The binder covered a patch of a DUF3168 domain-containing protein from Sphingomonas where a helix, bearing exposed leucines between charged side chains, leads into loops rich in aspartate. The design was a 71-residue minibinder. All structures and binding outcomes here are a model's predictions, and none was measured experimentally.

Target sequence: MSASINTGVTNHDDITALRLRFLDAWDDLTPVIIPGADEADDEPATAYVVLNVFPNDEDRLTIGYQPDYEAKGIVWIDVYSPLADKDAAAWSLADRAASIFRDWRSDDGRIRCETASFRNGADEGKFMRLIVNLAYRARH

Starting binder: HDLEADYLAVRPRLLLARVNGDTEAFRRIIEDAVERRPEFREIFRALGYDFEKGNYGNVLSPRPFRELLEQ

Folding the sequences together gives this model.
């Protein structure tokens, strides 16, 4: 449990906000699997993405009696695209996913994302896998 | 009343249920919307929502919703 007693804002609040941002902006472009919220095992036949949010560490920003913290973590997006659709389709989805968080802040200004990194994963069956990672920072 | 406006008012609740994987809440929100606006039933079905199983379909995107209204 990493929730701050003084603010009431939790890592789960960050996860929820990041999930909401992605789902709102992804606009049903593909199926989205959310581990921890969804049943794990039904692979779509079409392109799809897997959205993970991994909270990590937390920095103390103040010294006073009411401390202020900044939580850090990773938004990890796996893009699975049929090999038959070639690499351009996969990269279009990966670039779209990264754009959702580029220069984005939550409505209350509490959460922001850094720039994306990209890498190829191993092919999985009939799918190409691309990995999009974005660090996030959230005030607690 | 404007059907798209009613959809946009419901959508935030659908999104929250979706990100929590709460298919029962999602289904109840859908059914309440349909009860108030029966036109939603065929639109949500066309967008892939399964009223028997409560699968999500493509009901979270305003663009496909608008495209069906224009047909």

The binder's first helix lay across target R19, L20 and L23, reaching target D24 on one side and V32, I34 and D38 on the other. A later binder loop met target D27 and D28. Each mutant was made from the parent, the best design up to that point, and compared with it. All substitutions were in the binder.

## Mutant 1: G57K/N58R

In the binder loop, G57 grazed target D28 and N58 rested against it. Predicted affinity was essentially unchanged, and the starting design remained the parent. K57 only brushed target D41 and R58 found no lasting partner, while S61 loosened its hold on target D27 and D28, and R18 left target I34. Extra positive charge near an acidic surface was evidently not enough.

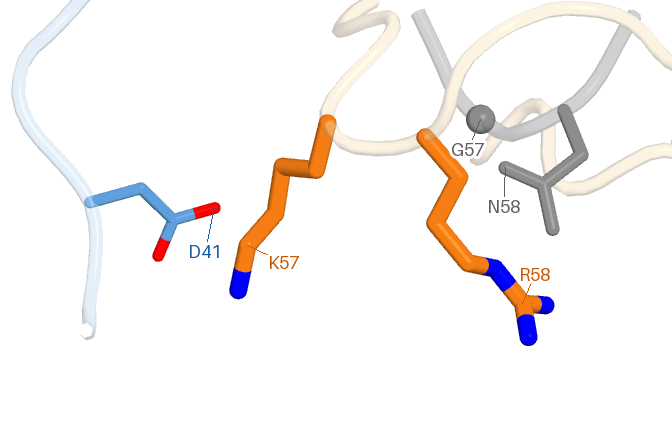
G57K/N58R near target D41, with the old binder overlaid on the new pose; close-ups show old side chains in gray, new ones in orange and target residues in blue. These views use one predicted model apiece and draw its polar contacts as dashes; the discussion ignores those that don't recur across predictions.

## Mutant 2: N58D/R63Q

N58 leaned on target D28, and R63, in the fourth helix, lightly touched target D27. Predicted affinity fell. D58 put a negative charge beside target D28, and Q63 made no stable contact. The backbone hydrogen bond from S61 to target D28 disappeared, as did R18's contact with target I34. Repulsion between the carboxylates plausibly contributed, as may the removal of the arginine's charge.

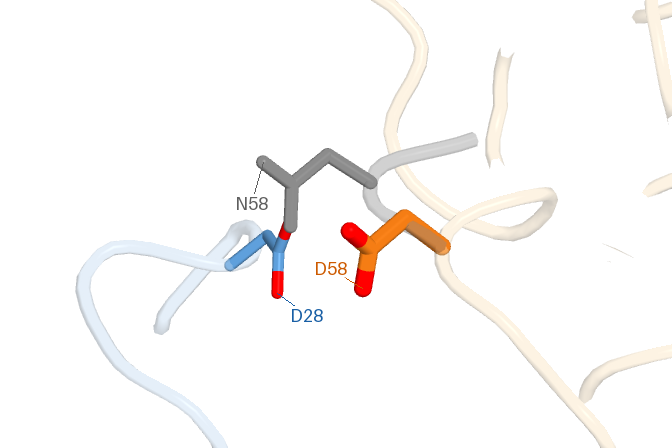
N58D beside target D28.

## Mutant 3: R18Q/Y56F

R18 lay against target L23 and I34, hydrogen-bonded to the backbone of target V32 and formed a salt bridge with target D38, which loop residue Y56 skimmed. The pair was predicted to diminish binding sharply, and the model could not place the binder reliably. Glutamine is shorter than arginine and uncharged, so the lost salt bridge is a likelier cause than the missing tyrosine hydroxyl.

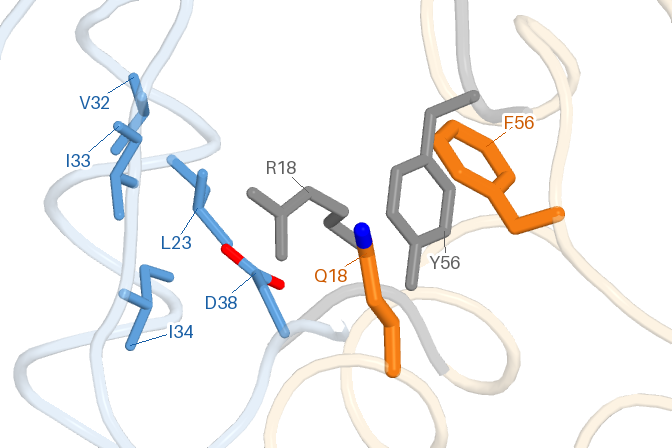
R18Q/Y56F with target L23, V32, I34 and D38.

## Mutant 4: R11M/L16I/Y56F

In the first helix, R11 formed a salt bridge with target D24, and L16 brushed target T16 and L20. Y56 just reached target D38. This mutant was a poorer predicted binder, with an uncertain placement. Methionine keeps much of arginine's length but cannot pair with an aspartate, which may explain the decline, although the other substitutions could share the blame.

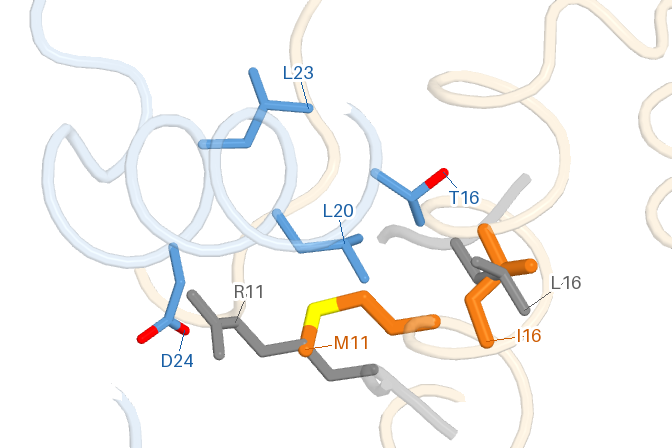
R11M/L16I with target T16, L20, L23 and D24.

## Mutant 5: R11F/R18Y/V19L

R11 and R18 made the salt bridges to target D24 and D38. V19 nestled among target R19, L20 and L23, its backbone hydrogen-bonded to that arginine. By the model, the mutant was far less likely to bind, and no dependable arrangement emerged. Aromatic rings cannot replace either ion pair, and leucine may have crowded the valine's site, but these effects could not be separated.

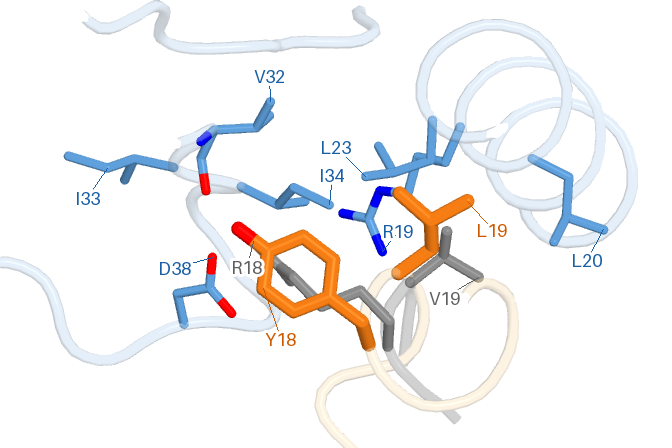
R18Y/V19L overlaid on the parent's pose, with target R19, L20, L23 and D38.

## Mutant 6: R18G/N20G/G21L

R18 stretched from target L23 to D38. At the end of the same helix, N20 grazed target H12, T16 and A37, and G21, just beyond it, grazed target A37 and D38. Predicted affinity fell steeply, leaving the binding mode unresolved. Glycine removes all of R18's side-chain interactions, and the added glycines may also have weakened the helix.

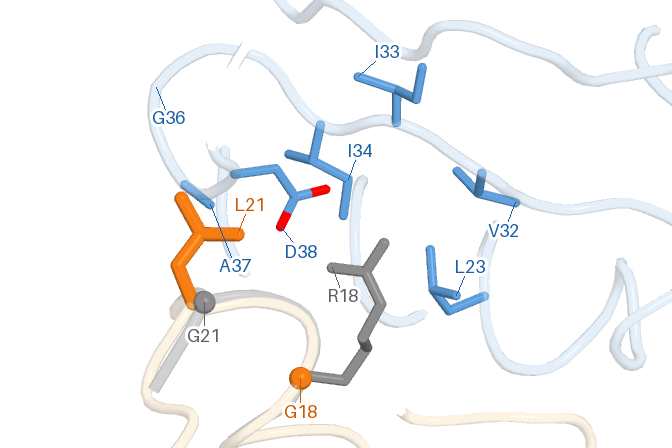
R18G/G21L overlaid on the parent's pose, near target I34, A37 and D38.

## Mutant 7: N58V/S61A/R63Q

N58 sat against target D28, and R63 skimmed target D27. S61 touched both aspartates, hydrogen-bonding to D27 and, through its backbone, to D28. The substitutions were predicted to diminish binding.

The binder moved, leaving A61 without a steady partner, V58 grazing target P31, A40, D42 and P44, and Q63 grazing target D28. R11 gained a hydrogen bond to the backbone of target L23 and N20 one to target T16, but R18 lost target I34 and V19 lost target L23. Removing the loop's polar groups probably freed it to slide.

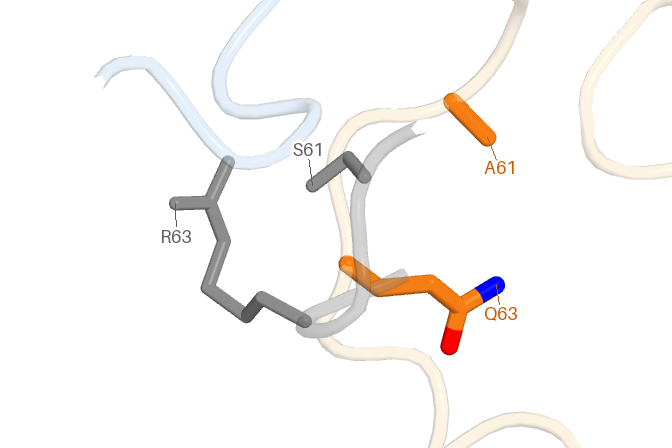
S61A/R63Q with the old binder overlaid on the new pose and no target residue close enough to draw.

## Mutant 8: L16F/V19W

L16 lay at the edge of target T16 and L20, while V19 fitted against target R19, L20 and L23. The result was a much poorer predicted binder that the model could not position with confidence. Large rings on this face may have held the binder and target helices apart, despite the partly hydrophobic surroundings.

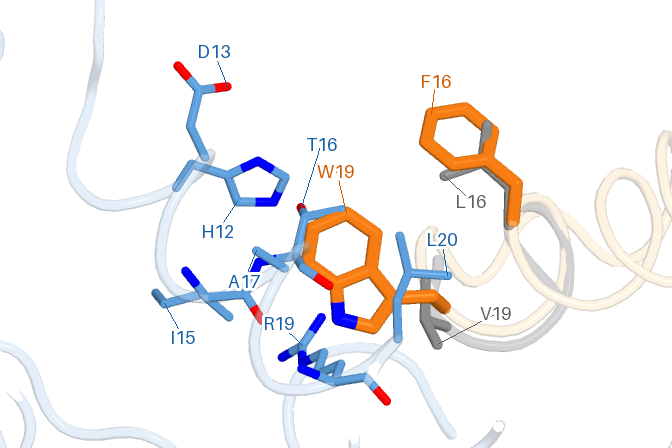
L16F/V19W overlaid on the parent's pose, with target T16, R19 and L20.

## Mutant 9: R18N/G57A/R63S

R18 engaged target L23, V32, I34 and D38, whereas G57 and R63 made only glancing contact with target D28 and D27, respectively. Predicted affinity dropped a long way, and the complex was poorly defined. Asparagine has neither arginine's reach nor its charge, making R18N the leading suspect.

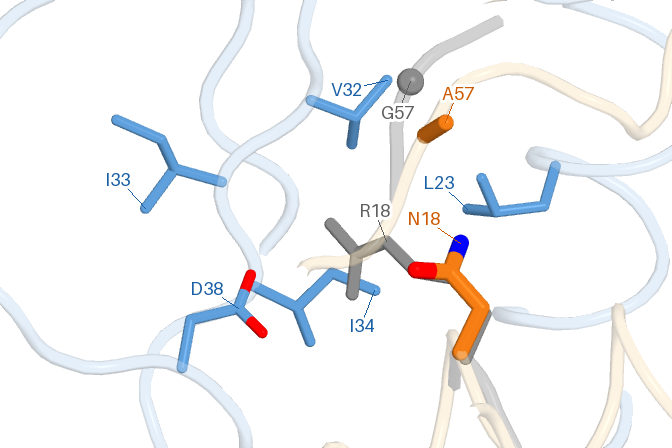
R18N/G57A overlaid on the parent's pose, with target L23, V32, I34 and D38.

## Mutant 10: R11K/V19Q

R11 paired with target D24, and V19 sat by the target's leucines, L20 and L23. The model rated this mutant much less likely to bind and gave it no reliable orientation. Lysine preserves the charge, though not arginine's hydrogen-bonding geometry. Glutamine brings a longer, polar side chain to a nonpolar contact, perhaps the more disruptive change.

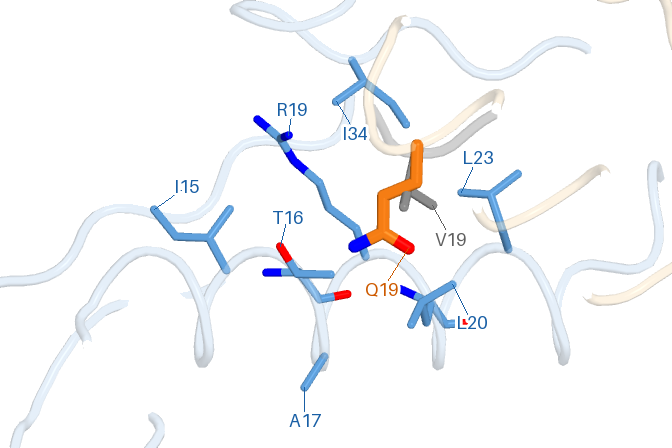
V19Q overlaid on the parent's pose, among target R19, L20 and L23.

## Mutant 11: R11N/L16I/R63N

R11 supplied the salt bridge to target D24, L16 brushed target T16 and L20, and R63 brushed target D27. A large fall in predicted affinity followed, with no clear docking position. Mutant 4 also carried L16I and suffered less. Asparagine's shorter reach at position 11, or the removal of another positive charge near the aspartates, might account for the difference.

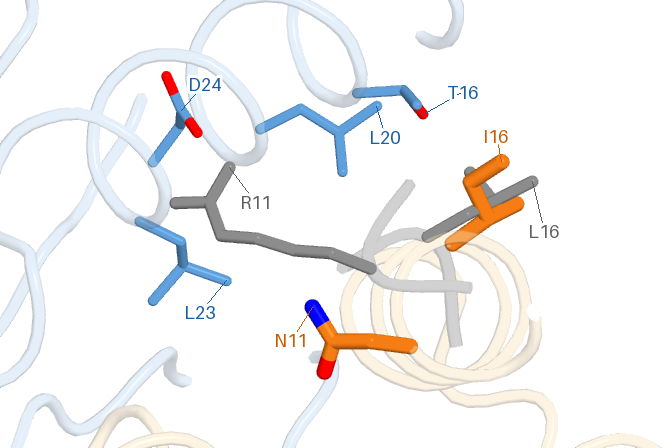
R11N/L16I with target T16, L20, L23 and D24.

## Mutant 12: V19M/L60K

V19 contacted target R19, L20 and L23, and loop residue L60 lightly touched target D28. Together the substitutions were predicted to diminish binding greatly, and the binder's placement was doubtful. Like leucine, tryptophan and glutamine before it, methionine is longer than valine, which suggests that this site has little spare room.

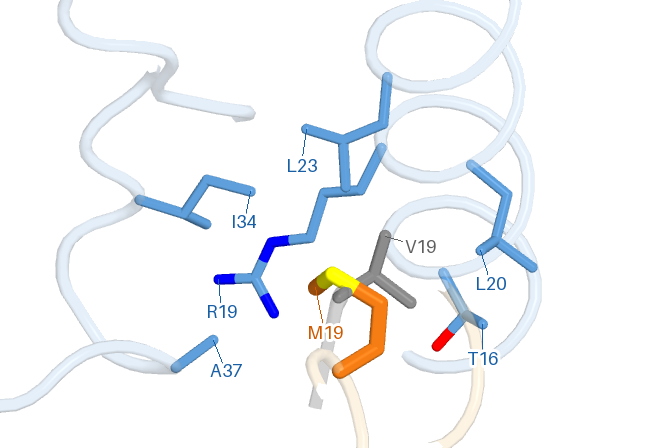
V19M with target R19, L20, L23 and I34.

## Mutant 13: L60K/S61R

L60 skimmed target D28, and S61 hydrogen-bonded to both target D27 and D28. This mutant was less likely to bind, by the model. The binder settled differently, with K60 brushing target A45 and T46 and R61 brushing T46.

L47 gained contact with target D28, and R11 bonded to the backbone of target L23, but R18, V19 and N58 lost contact with target I34, L23 and D28, respectively. As in mutant 7, replacing S61 accompanied a shift, suggesting that the small serine helped locate the loop.

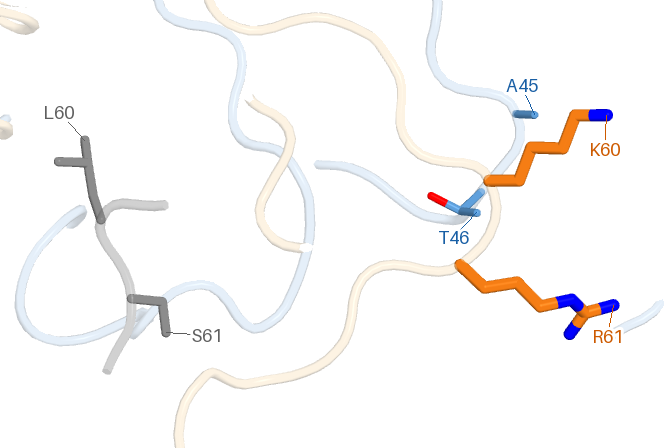
L60K/S61R near target A45 and T46, with the old binder overlaid on the new pose.

## Mutant 14: R18Y/N20S

R18 linked the target's L23 and I34 to its V32 backbone and D38 carboxylate, while N20 made faint contact with target H12, T16 and A37. Predicted affinity fell heavily, and the model found no trustworthy complex. Tyrosine offers a nonpolar surface and a hydroxyl but no positive charge, so R18Y probably mattered more than the peripheral N20S.

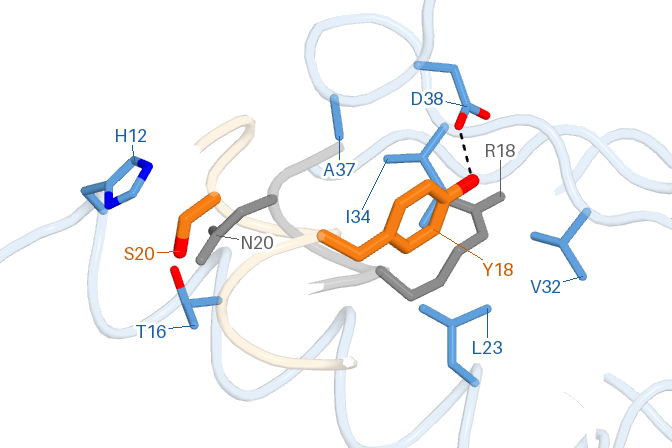
R18Y/N20S with target T16, L23, I34 and D38.

## Mutant 15: N58K/R63Y/P64L

N58 rested on target D28, R63 grazed target D27, and P64, in the fourth helix, had no persistent target contact. The combination was predicted to boost binding strongly, and it became the new parent.

K58 stayed against target D28, and Y63 now lay against target D27. L64 made no lasting contact, and S61 no longer packed closely with target D28. Lysine complements the aspartate's charge, the tyrosine ring offers a broad surface, and replacing proline may have altered the start of the helix. These modest contact changes do not fully explain so large a gain, and no substitution can be credited alone.

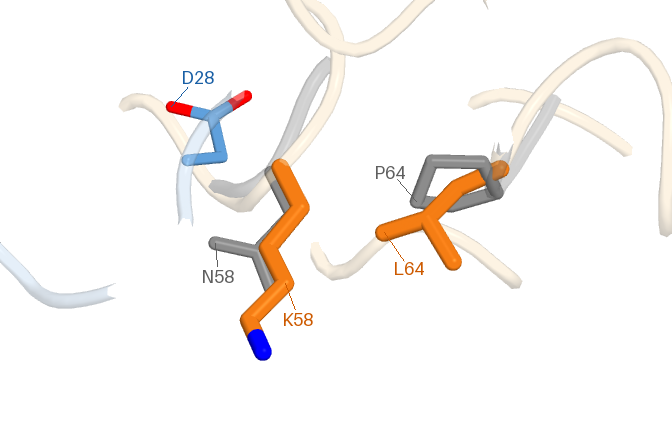
N58K/P64L with target D28.

## Mutant 16: R18I/Y56G

In the new parent, R18 still contacted target L23, V32, I34 and D38, and Y56 still skimmed D38. This was a far poorer predicted binder, with no well-defined position on the target. Isoleucine might suit the nonpolar neighbors but cannot make the arginine's polar bonds. Glycine may also have loosened the loop.

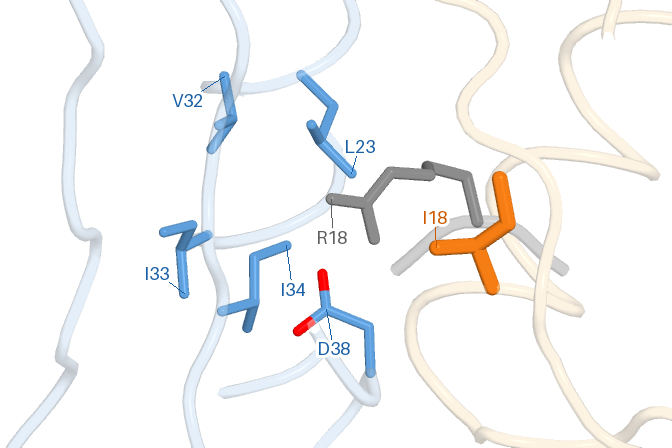
R18I with target L23, V32, I34 and D38.

## Mutant 17: R18K/L60D/S61D

R18 held its salt bridge to target D38. L60 and S61 now both made backbone hydrogen bonds to target D28, and S61 also bonded to target D27. Predicted affinity plunged, and the binding geometry was uncertain. The new aspartates would likely repel the target's own, so this mutant does not reveal whether lysine alone could stand in for R18.

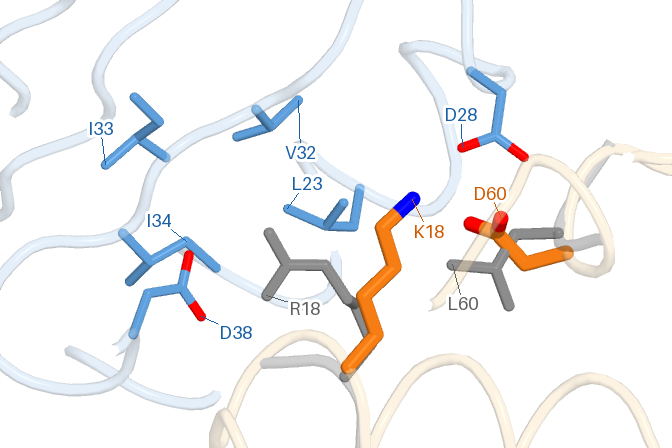
R18K/L60D overlaid on the parent's pose, with target D28, V32, I34 and D38.

## Mutant 18: R18I/G21L

R18 spanned target L23, V32, I34 and D38, and G21 lay just within reach of target A37 and D38. The model made this mutant far less likely to bind and could not dock it convincingly. R18I was shared with mutant 16, pointing again to the missing arginine, though leucine may also fit poorly where glycine follows the helix.

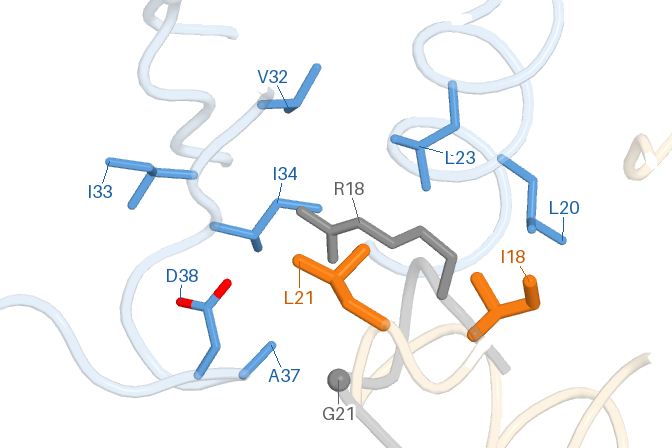
R18I/G21L with target L23, I34, A37 and D38.

## Mutant 19: L60F/P62V

L60 hydrogen-bonded to target D28 through its backbone, and P62, early in the fourth helix, brushed target D27. Predicted affinity rose, and this mutant replaced the parent.

F60 kept the backbone bond and also pressed against target D28, while V62 gained a backbone hydrogen bond to target D27. Unlike proline, valine has an amide hydrogen to donate, which plausibly helped, although F60 may have contributed too. R11 added a salt bridge to target D27, K58 bonded to the backbone of target D28, and V59's backbone bonded to that same residue. R18 gave up its contact with target L23.

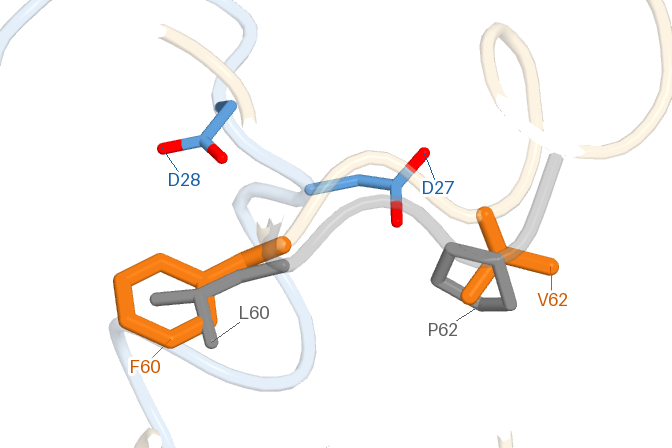
L60F/P62V with target D27 and D28.

## The resulting design

Mutant 19, carrying N58K/L60F/P62V/R63Y/P64L, was the best design overall. It was a far better predicted binder than the starting design, and the model was confident of its interface.

Final binder: HDLEADYLAVRPRLLLARVNGDTEAFRRIIEDAVERRPEFREIFRALGYDFEKGNYGKVFSVYLFRELLEQ

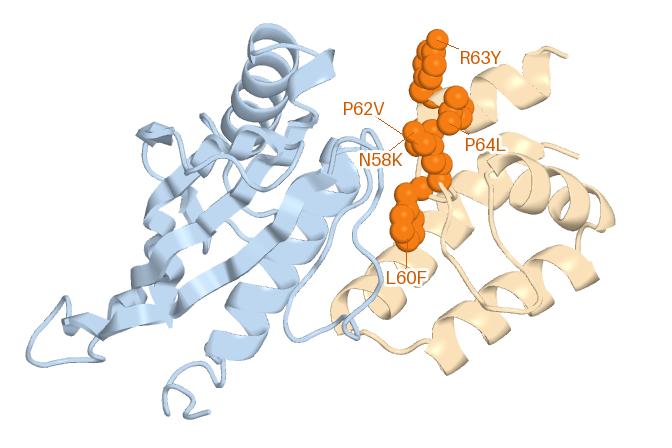
The whole final complex, with the target in pale blue, the binder in pale orange and side chains that differ from the start as orange spheres.

## What the target wants

The predictions favored a helix with long, positively charged side chains flanking a compact nonpolar center. Binder R11 paired with target D24 and D27, and R18 reached target V32, I34 and D38. Between them, L15, L16 and the small V19 covered target L20 and L23. Every mutant that replaced R11, R18 or V19 was a poorer predicted binder, although each carried other substitutions too.

At target D27 and D28, the model favored hydrogen bonds from the binder backbone along positions 59 to 63, with lysine at 58, a small serine at 61, aromatic rings at 60 and 63, and no proline at 62 or 64. These preferences emerged in combination. The predictions argued against acidic residues in this loop, larger side chains at 19, uncharged replacements for R11 or R18, and relying on added positive charge without a geometry that brings it to an aspartate.